# Replacements in a minibinder against an Enterococcus DUF465 protein

The binder covered a mostly helical surface of the DUF465 domain-containing protein from Enterococcus, where a strip of leucines and alanines ran between charged and polar residues. This 93-residue minibinder lay against it with its second and fourth helices and a short loop. All structures and outcomes here were computed predictions, and no binding was measured.

Target sequence: MSTEFDERMRQLHDKYLNCSPEERKLIKQHMKKNNVLLYRKTERMKHDLLRLEAKRAQLSLDEDSKELSELEKRIIDKKTEFLKILAKVREKQARGTK

Starting binder: PSEWVRNTLEEARENAVPGMPPEERRVAELMIRRIEFAREIGALSESDLRELVAKFLQILLAILSGGMSPGELREALREFEETALELERRNAQ

Modelled complex:
């Protein structure tokens, strides 16, 4: 198991990822149709998260703990922001047209 | 939903990766985690996830066929991560 990073990532998954892949696709489609700025933001966040994780993978091979720790914090912060955005969109869809 | 991606990664994690030397095992685990992460955040379509798994299996086969030096492993991981980013750019555009 697991580094502190892995535990934090698991906690985020458990707290925020209660929706199915199909539901996430519907949330994406809703944003694309109804709030293009938010759609573009979340798509950029997905790209940034993948890029940061790629960098993290290389750093973990070098065992550079200072730079690695800063990157891991940034990944957790950005994933948290991303998941909160999805949760808000999901909640608004459930409440209807307010 | 397609279970192939999940089943393939589970098979690799249980049956191929544990028998590798530590350096090879670590790189294989990083690649598996990358595929799972991309699926979790919805960054890749199912067809692109299959393509990324195919790249992973290609690298895994190379490892199992004769091993890789530390430099080869680092390059393979770099290529794998670049593949994931390229696939994501296609889906985002």
């Amino acid at each position: 198991m697991s580094t502190e990073f892995d535990e934090r990532m698991r906690q985020l998954h458990d707290k925020y990822l209660n929706c199915s892949p199909e539901e996430r696709k519907l949330i994406k489609q809703h944003m694309k149709k109804n709030n293009v700025l938010l759609y573009r933001k979340t798509e950029r966040m997905k790209h940034d998260l993948l890029r940061l994780e790629a960098k993290r993978a290389q750093l973990s091979l070098d065992e550079d703990s200072k730079e690695l720790s800063e990157l891991e914090k940034r990944i957790i912060d950005k994933k948290t922001e991303f998941l909160k955005i999805l949760a808000k969109v999901r909640e608004k869809q459930a409440r209807g047209t307010k | 939903p397609s279970e192939w991606v999940r089943n393939t990664l589970e098979e690799a994690r249980e049956n191929a990766v544990p028998g590798m030397p530590p350096e090879e095992r670590r790189v294989a685990e990083l690649m598996i985690r990358r595929i799972e992460f991309a699926r979790e955040i919805g960054a890749l379509s199912e067809s692109d996830l299959r393509e990324l798994v195919a790249k992973f299996l290609q690298i895994l086969l190379a490892i199992l066929s004769g091993g890789m030096s530390p430099g080869e492993l680092r390059e393979a991981l770099r290529e794998f991560e670049e593949t994931a980013l390229e696939l994501e750019r296609r889906n985002a555009q």

Each variant was made from the running best and compared with it, beginning with the starting design.

## Helix 2 and the adjoining loop

The first variant combined R34K and F37R. Binder R34 had formed a salt bridge and a hydrogen bond with target E53, while F37 lay against target M9, L49, L50, E53 and K79. Following these replacements, the binder was predicted to bind the target far more weakly. It could not be placed reliably, so its new contacts were unknown. Putting a charge into the largely nonpolar site of F37 was a plausible cause, though the two replacements were not separated.

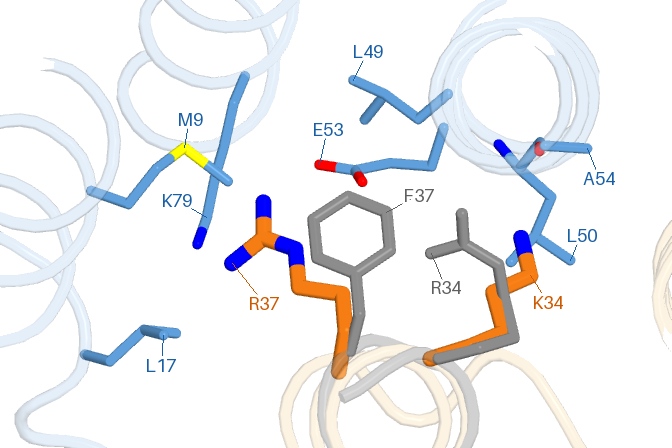
R34K and F37R overlaid on the earlier pose near target M9, L49, L50 and E53, with old side chains gray, new ones orange and target residues blue. Here and below, any dashes link polar atoms that lie close in one sampled model; some don't hold up in repeat predictions, and the text doesn't count them.

G42Y changed a binder loop residue whose backbone had hydrogen-bonded to target K46. The G42Y variant lost a great deal of predicted affinity. No dependable binding arrangement emerged. Glycine allows backbone angles that other residues adopt poorly, so tyrosine may have distorted the loop or simply lacked room.

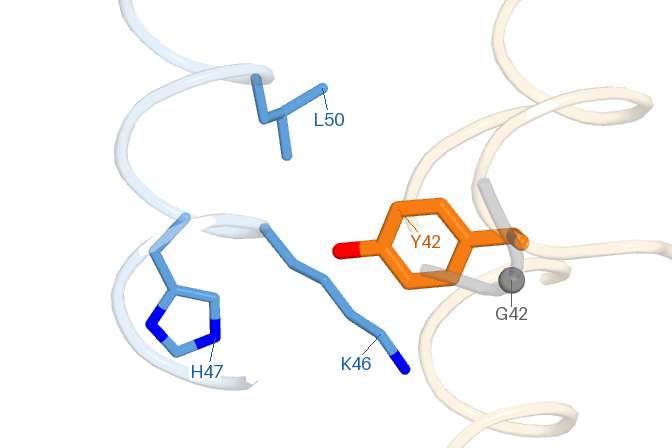
G42Y beside target K46, H47 and L50.

R33E reversed the charge of a binder residue that had paired with target D6 while sitting close to the positive target R56. R33E in the binder: likely a far poorer binder than the running best. Its position on the target was uncertain. Repulsion from D6 probably outweighed any relief near R56.

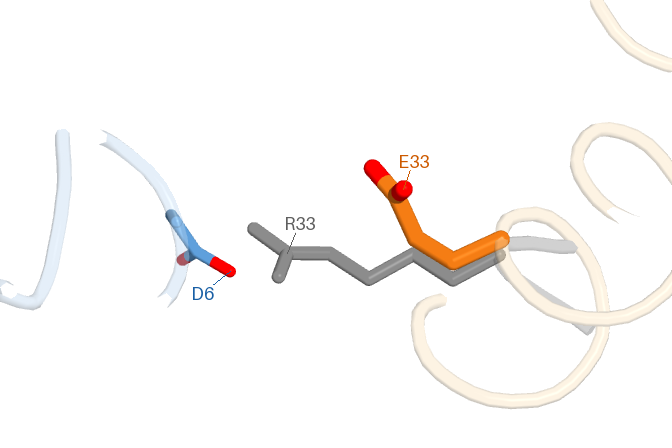
R33E overlaid on the earlier pose, next to target D6.

## Helix 4 and the margins of the leucine strip

L77V and R78G came together in helix 4. Binder L77 had rested on target A57 and L61, whereas R78 only grazed target Q58. Note re L77V with R78G: predicted affinity for the target weakened greatly. The modelled complex was too uncertain to read. Valine has less reach than leucine, and both valine and glycine are poorer helix formers, so lost packing and a less stable helix were both possible.

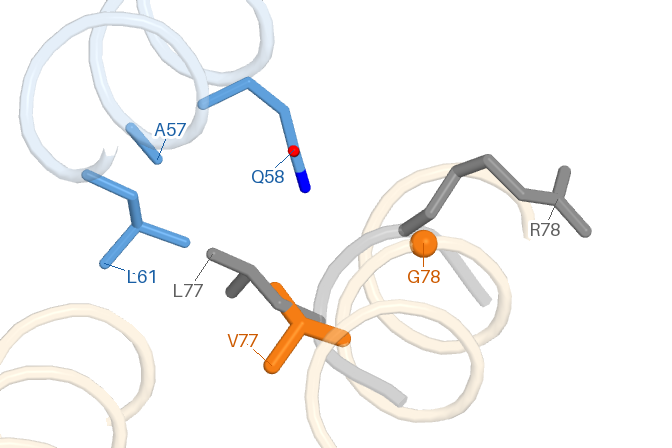
L77V and R78G overlaid on the earlier pose, facing target A57, Q58 and L61.

R74E replaced a binder arginine that had hydrogen-bonded to target Q58, leaned on L61 and formed a salt bridge with D62. Should R74E be made, the prediction ran, recognition of the target would deteriorate sharply. No trustworthy contacts were obtained, but an acid facing target D62 would be expected to turn attraction into repulsion.

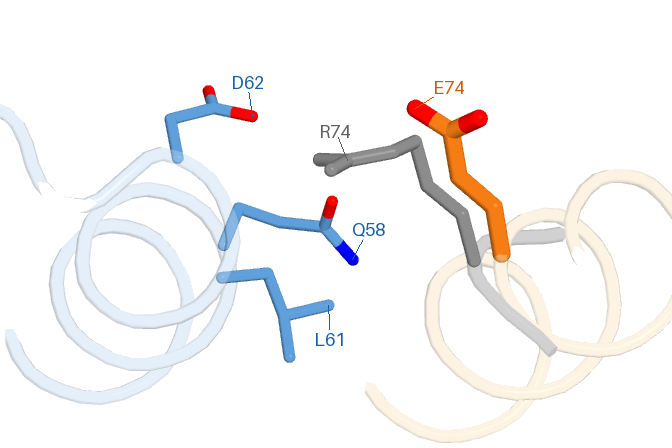
R74E overlaid on the earlier pose, near target Q58, L61 and D62.

R26T and E81Y altered both contact helices. Binder R26 had hydrogen-bonded to the backbone of target S60, touched L61 and paired with E63, and binder E81 had sat against target A54. Following the two replacements, the binder was expected to bind more weakly. Its placement was unresolved. Threonine could hardly match the reach of arginine, and tyrosine may have crowded the surface around A54.

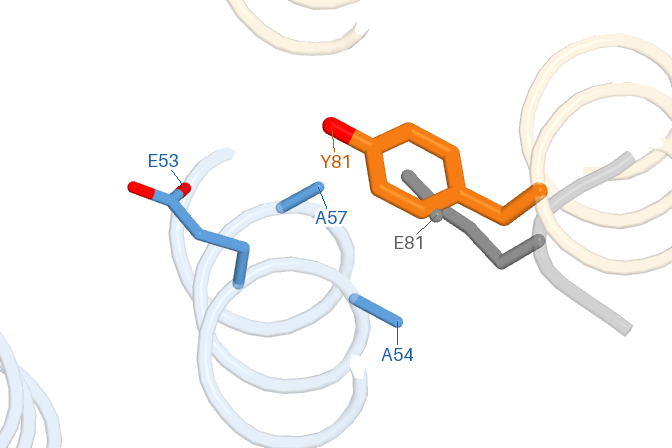
E81Y opposite target E53, A54 and A57.

L85E put an acid where the binder's leucine had met target L50 and R51. The L85E variant lost affinity in the prediction. With no settled arrangement, there was no evidence of a new salt bridge to R51. The likely cost was a charged group against the nonpolar side chain of L50.

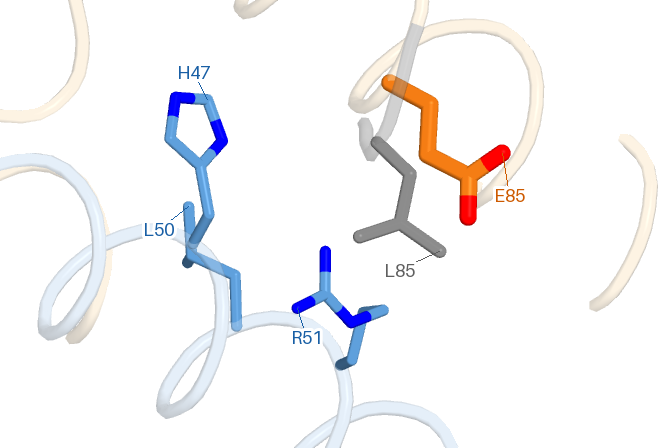
L85E beside target H47, L50 and R51.

E40I and E81L exchanged two binder acids for hydrophobic residues. E40 had touched target H13 and L17 and formed a salt bridge with K79, and E81 had contacted target A54. E40I with E81L in the binder: likely a much poorer binder than the running best. The new contacts could not be established. Losing the charge pair with K79 may have mattered, although E81L could have contributed too.

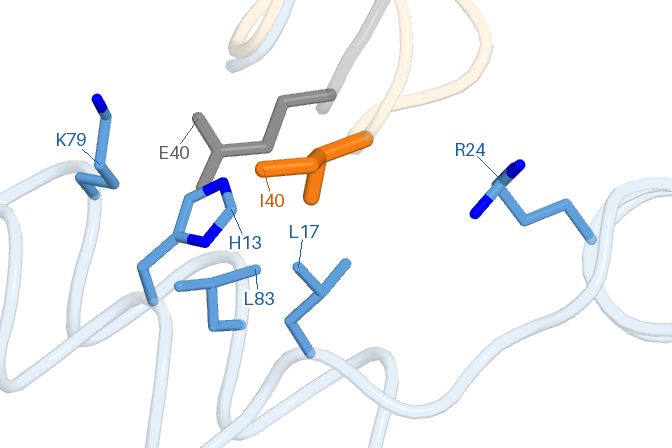
E40I among target H13, L17, R24 and K79.

L30A and R89A trimmed two binder side chains, the first from against target A57 and L61 and the second from against target H47. Note re this pair: computed affinity for the target weakened. The variant took up no reliable position. Alanine presumably left less surface in contact at both sites, but the loss could not be divided between them.

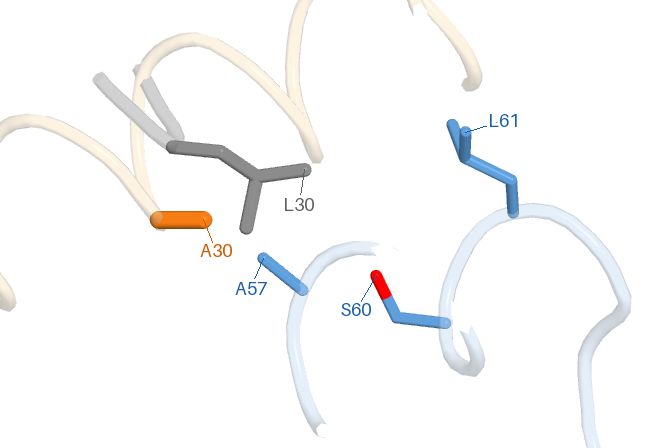
L30A facing target A57, S60 and L61.

R26V changed only the binder arginine that had reached target S60, L61 and E63. Should R26V be made, recognition of the target was forecast to deteriorate greatly. The binding geometry was again uncertain. Valine can supply neither a salt bridge nor a side-chain hydrogen bond, which suggested that these polar links mattered. The starting design remained the running best.

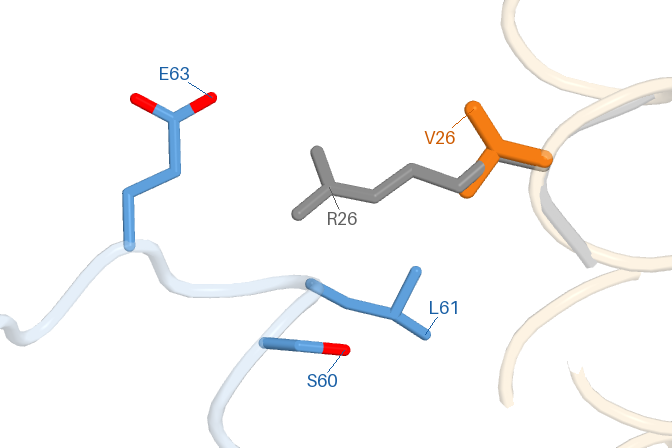
R26V overlaid on the earlier pose, near target S60, L61 and E63.

E88S shortened a helix 4 residue that had hydrogen-bonded to target H47 and pressed against both H47 and L50. Following E88S, the binder was predicted to bind the target far more strongly. Serine kept the hydrogen bond without the packing contacts, and binder E40 gained a hydrogen bond to target H13. The smaller, neutral residue probably satisfied H47 without holding a charge against L50. E88S was carried forward.

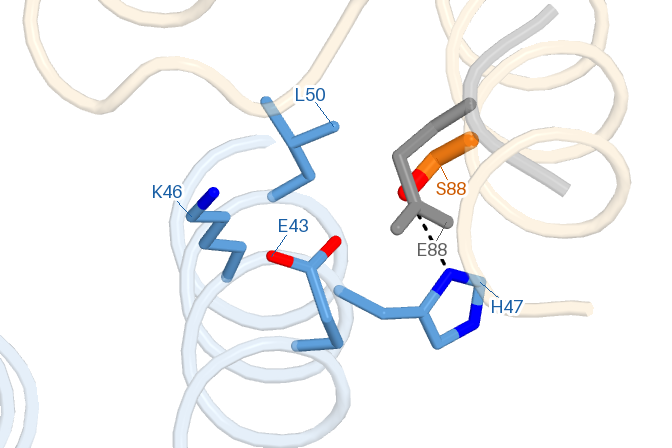
E88S near target E43, K46, H47 and L50.

## Helix 2 along the leucine strip

R34W and I41Y added two aromatic rings to the E88S design. Binder R34 had paired with target E53, and I41 had nestled among target K46, L49 and F82. This variant of the binder lost predicted affinity. W34 lay on target L50, E53 and A54 and hydrogen-bonded to the L50 backbone, while Y41 touched target L49, L50 and K79 and hydrogen-bonded to E53. Binder F37, however, lost contact with target M9, L49 and L50, so the new rings may have made their contacts at its expense.

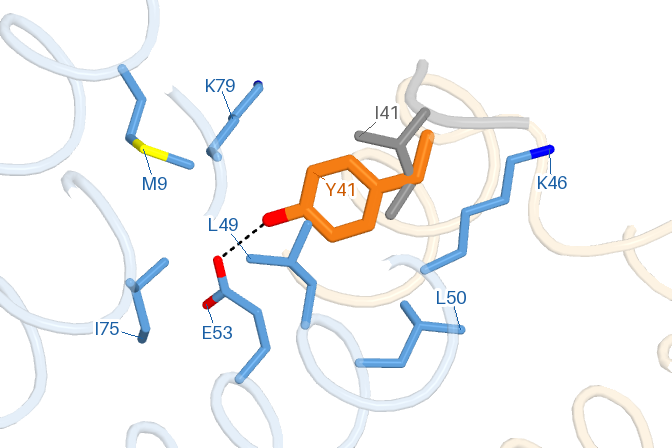
I41Y among target K46, L49, L50, E53 and K79.

L30F and R34M were tried next. In the running best, binder L30 touched target A57, and R34 retained its salt bridge to target E53. L30F with R34M in the binder: likely a better binder than the running best. F30 spanned target A57, S60 and L61, and M34 left E53 to settle on target L50 and A54. Elsewhere, binder A38 gained contact with target L50, and binder E40 lost its hydrogen bond to target H13. Flexible, nonpolar methionine plausibly suited the strip, though its effect was not isolated. Both replacements were carried forward.

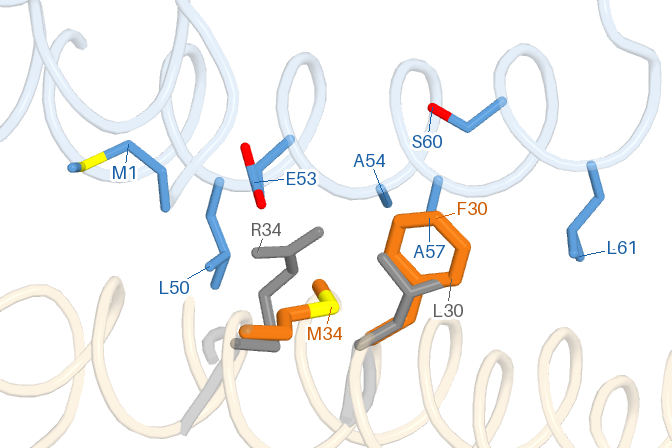
L30F and R34M along target L50, E53, A54, A57 and L61.

F30L restored leucine where the ring had covered target A57, S60 and L61, and it came with E75R, at a binder position with no steady target contact. Note re F30L with E75R: modelled affinity for the target improved. L30 touched target A57 and L61, R75 found no lasting partner, and binder A38 lost its contact with target L50. The contacts did not explain the gain. Leucine may have fitted more easily, or the charge reversal may have acted at a distance. This variant became the running best.

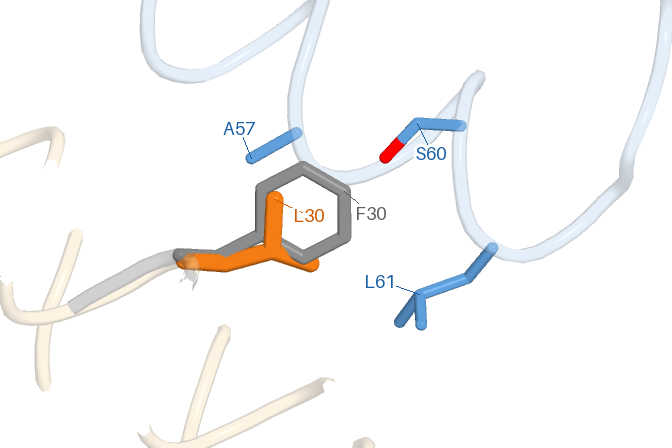
F30L against target A57, S60 and L61.

## The flanks of the interface and the outer surface

E40D shortened the binder acid that had touched target H13 and L17 and paired with K79. Alongside it, L85F enlarged the leucine then resting on target H47, L50 and R51. Should both be made, recognition of the target was expected to continue about unaltered. D40 gave up the old contacts for a backbone hydrogen bond to target R24, and F85 met target L50, R51 and A54. Either both replacements were tolerated or their effects cancelled. Neither was kept.

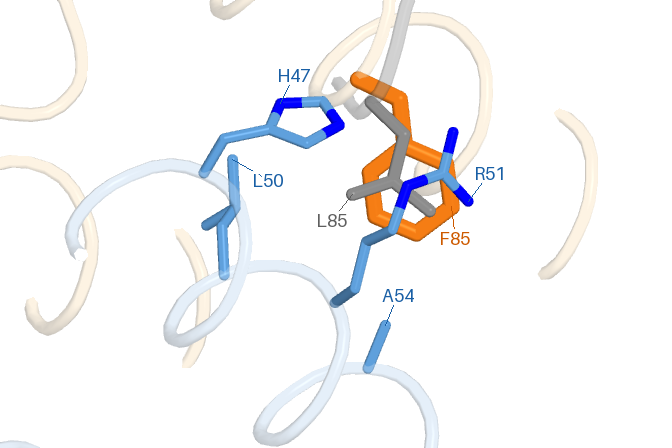
L85F beside target H47, L50, R51 and A54.

R26Y and I41Y replaced the binder arginine at target S60, L61 and E63 and the isoleucine at target K46, L49 and F82. Following these replacements, the binder was computed to bind far more weakly. Y26 still contacted S60 and L61, but the salt bridge to E63 was gone. Y41 lay against target L17, K79, F82 and L83, while binder F37 lost target M9 and E53. Either replacement could have been responsible, since both positions had been changed in earlier variants that fared poorly.

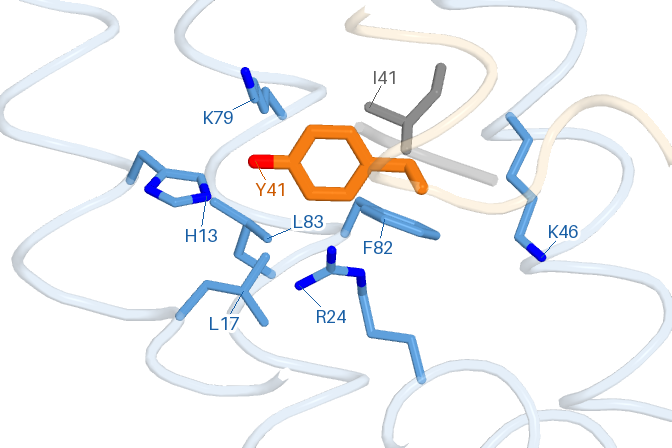
I41Y near target L17, K46, K79, F82 and L83.

E14R reversed a charge in binder helix 1, where the glutamate had made no persistent contact with the target. The E14R variant kept about the same predicted affinity. Arginine made no such contact either, probably because the position was too remote, and the replacement was not retained.

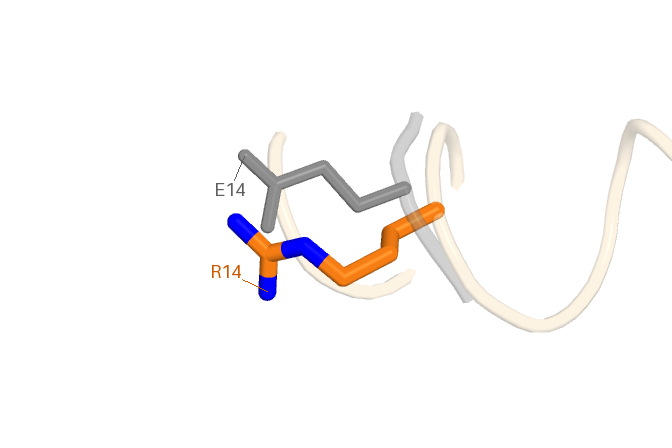
E14R, with no target residue close enough to be drawn.

## The interface as a whole

The best design overall carried R34M, E75R and E88S. It was predicted to bind far better than the start, and its interface was modelled with confidence.

Final binder: PSEWVRNTLEEARENAVPGMPPEERRVAELMIRMIEFAREIGALSESDLRELVAKFLQILLAILSGGMSPGELRRALREFEETALELSRRNAQ

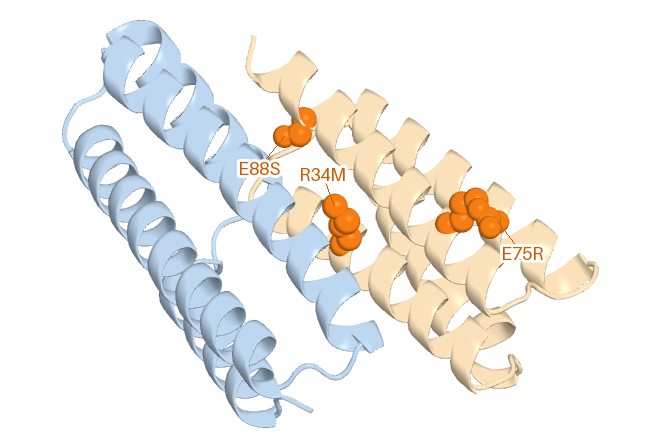
The final complex, with the target pale blue, the binder pale orange and the side chains of R34M, E75R and E88S as orange spheres.

The predictions favored nonpolar side chains over the target's strip of L49, L50, A54, A57 and L61. Binder L30, M34, L77 and L85 covered it, with F37 also reaching target M9 and I75, and I41 reaching target F82. Around this core they favored complementary charges: binder R26 for target E63, R33 for target D6, R74 for target D62 and, less certainly, an acid at binder position 40 near target K79. They also preferred glycine at loop position 42 and a small, neutral hydrogen-bonding residue at position 88, facing target H47. E88S was the only gain traced to a single replacement, as M34 and R75 each arrived in a pair.

The predictions argued against reversing the binder's charges at 33 or 74, removing the arginine at 26, placing an acid at 85 or 88 beside target L50, and putting a bulky residue at 42. On the weaker evidence of paired replacements, they also disfavored a charge at 37, tyrosine at 41 and shorter side chains at 30 and 77.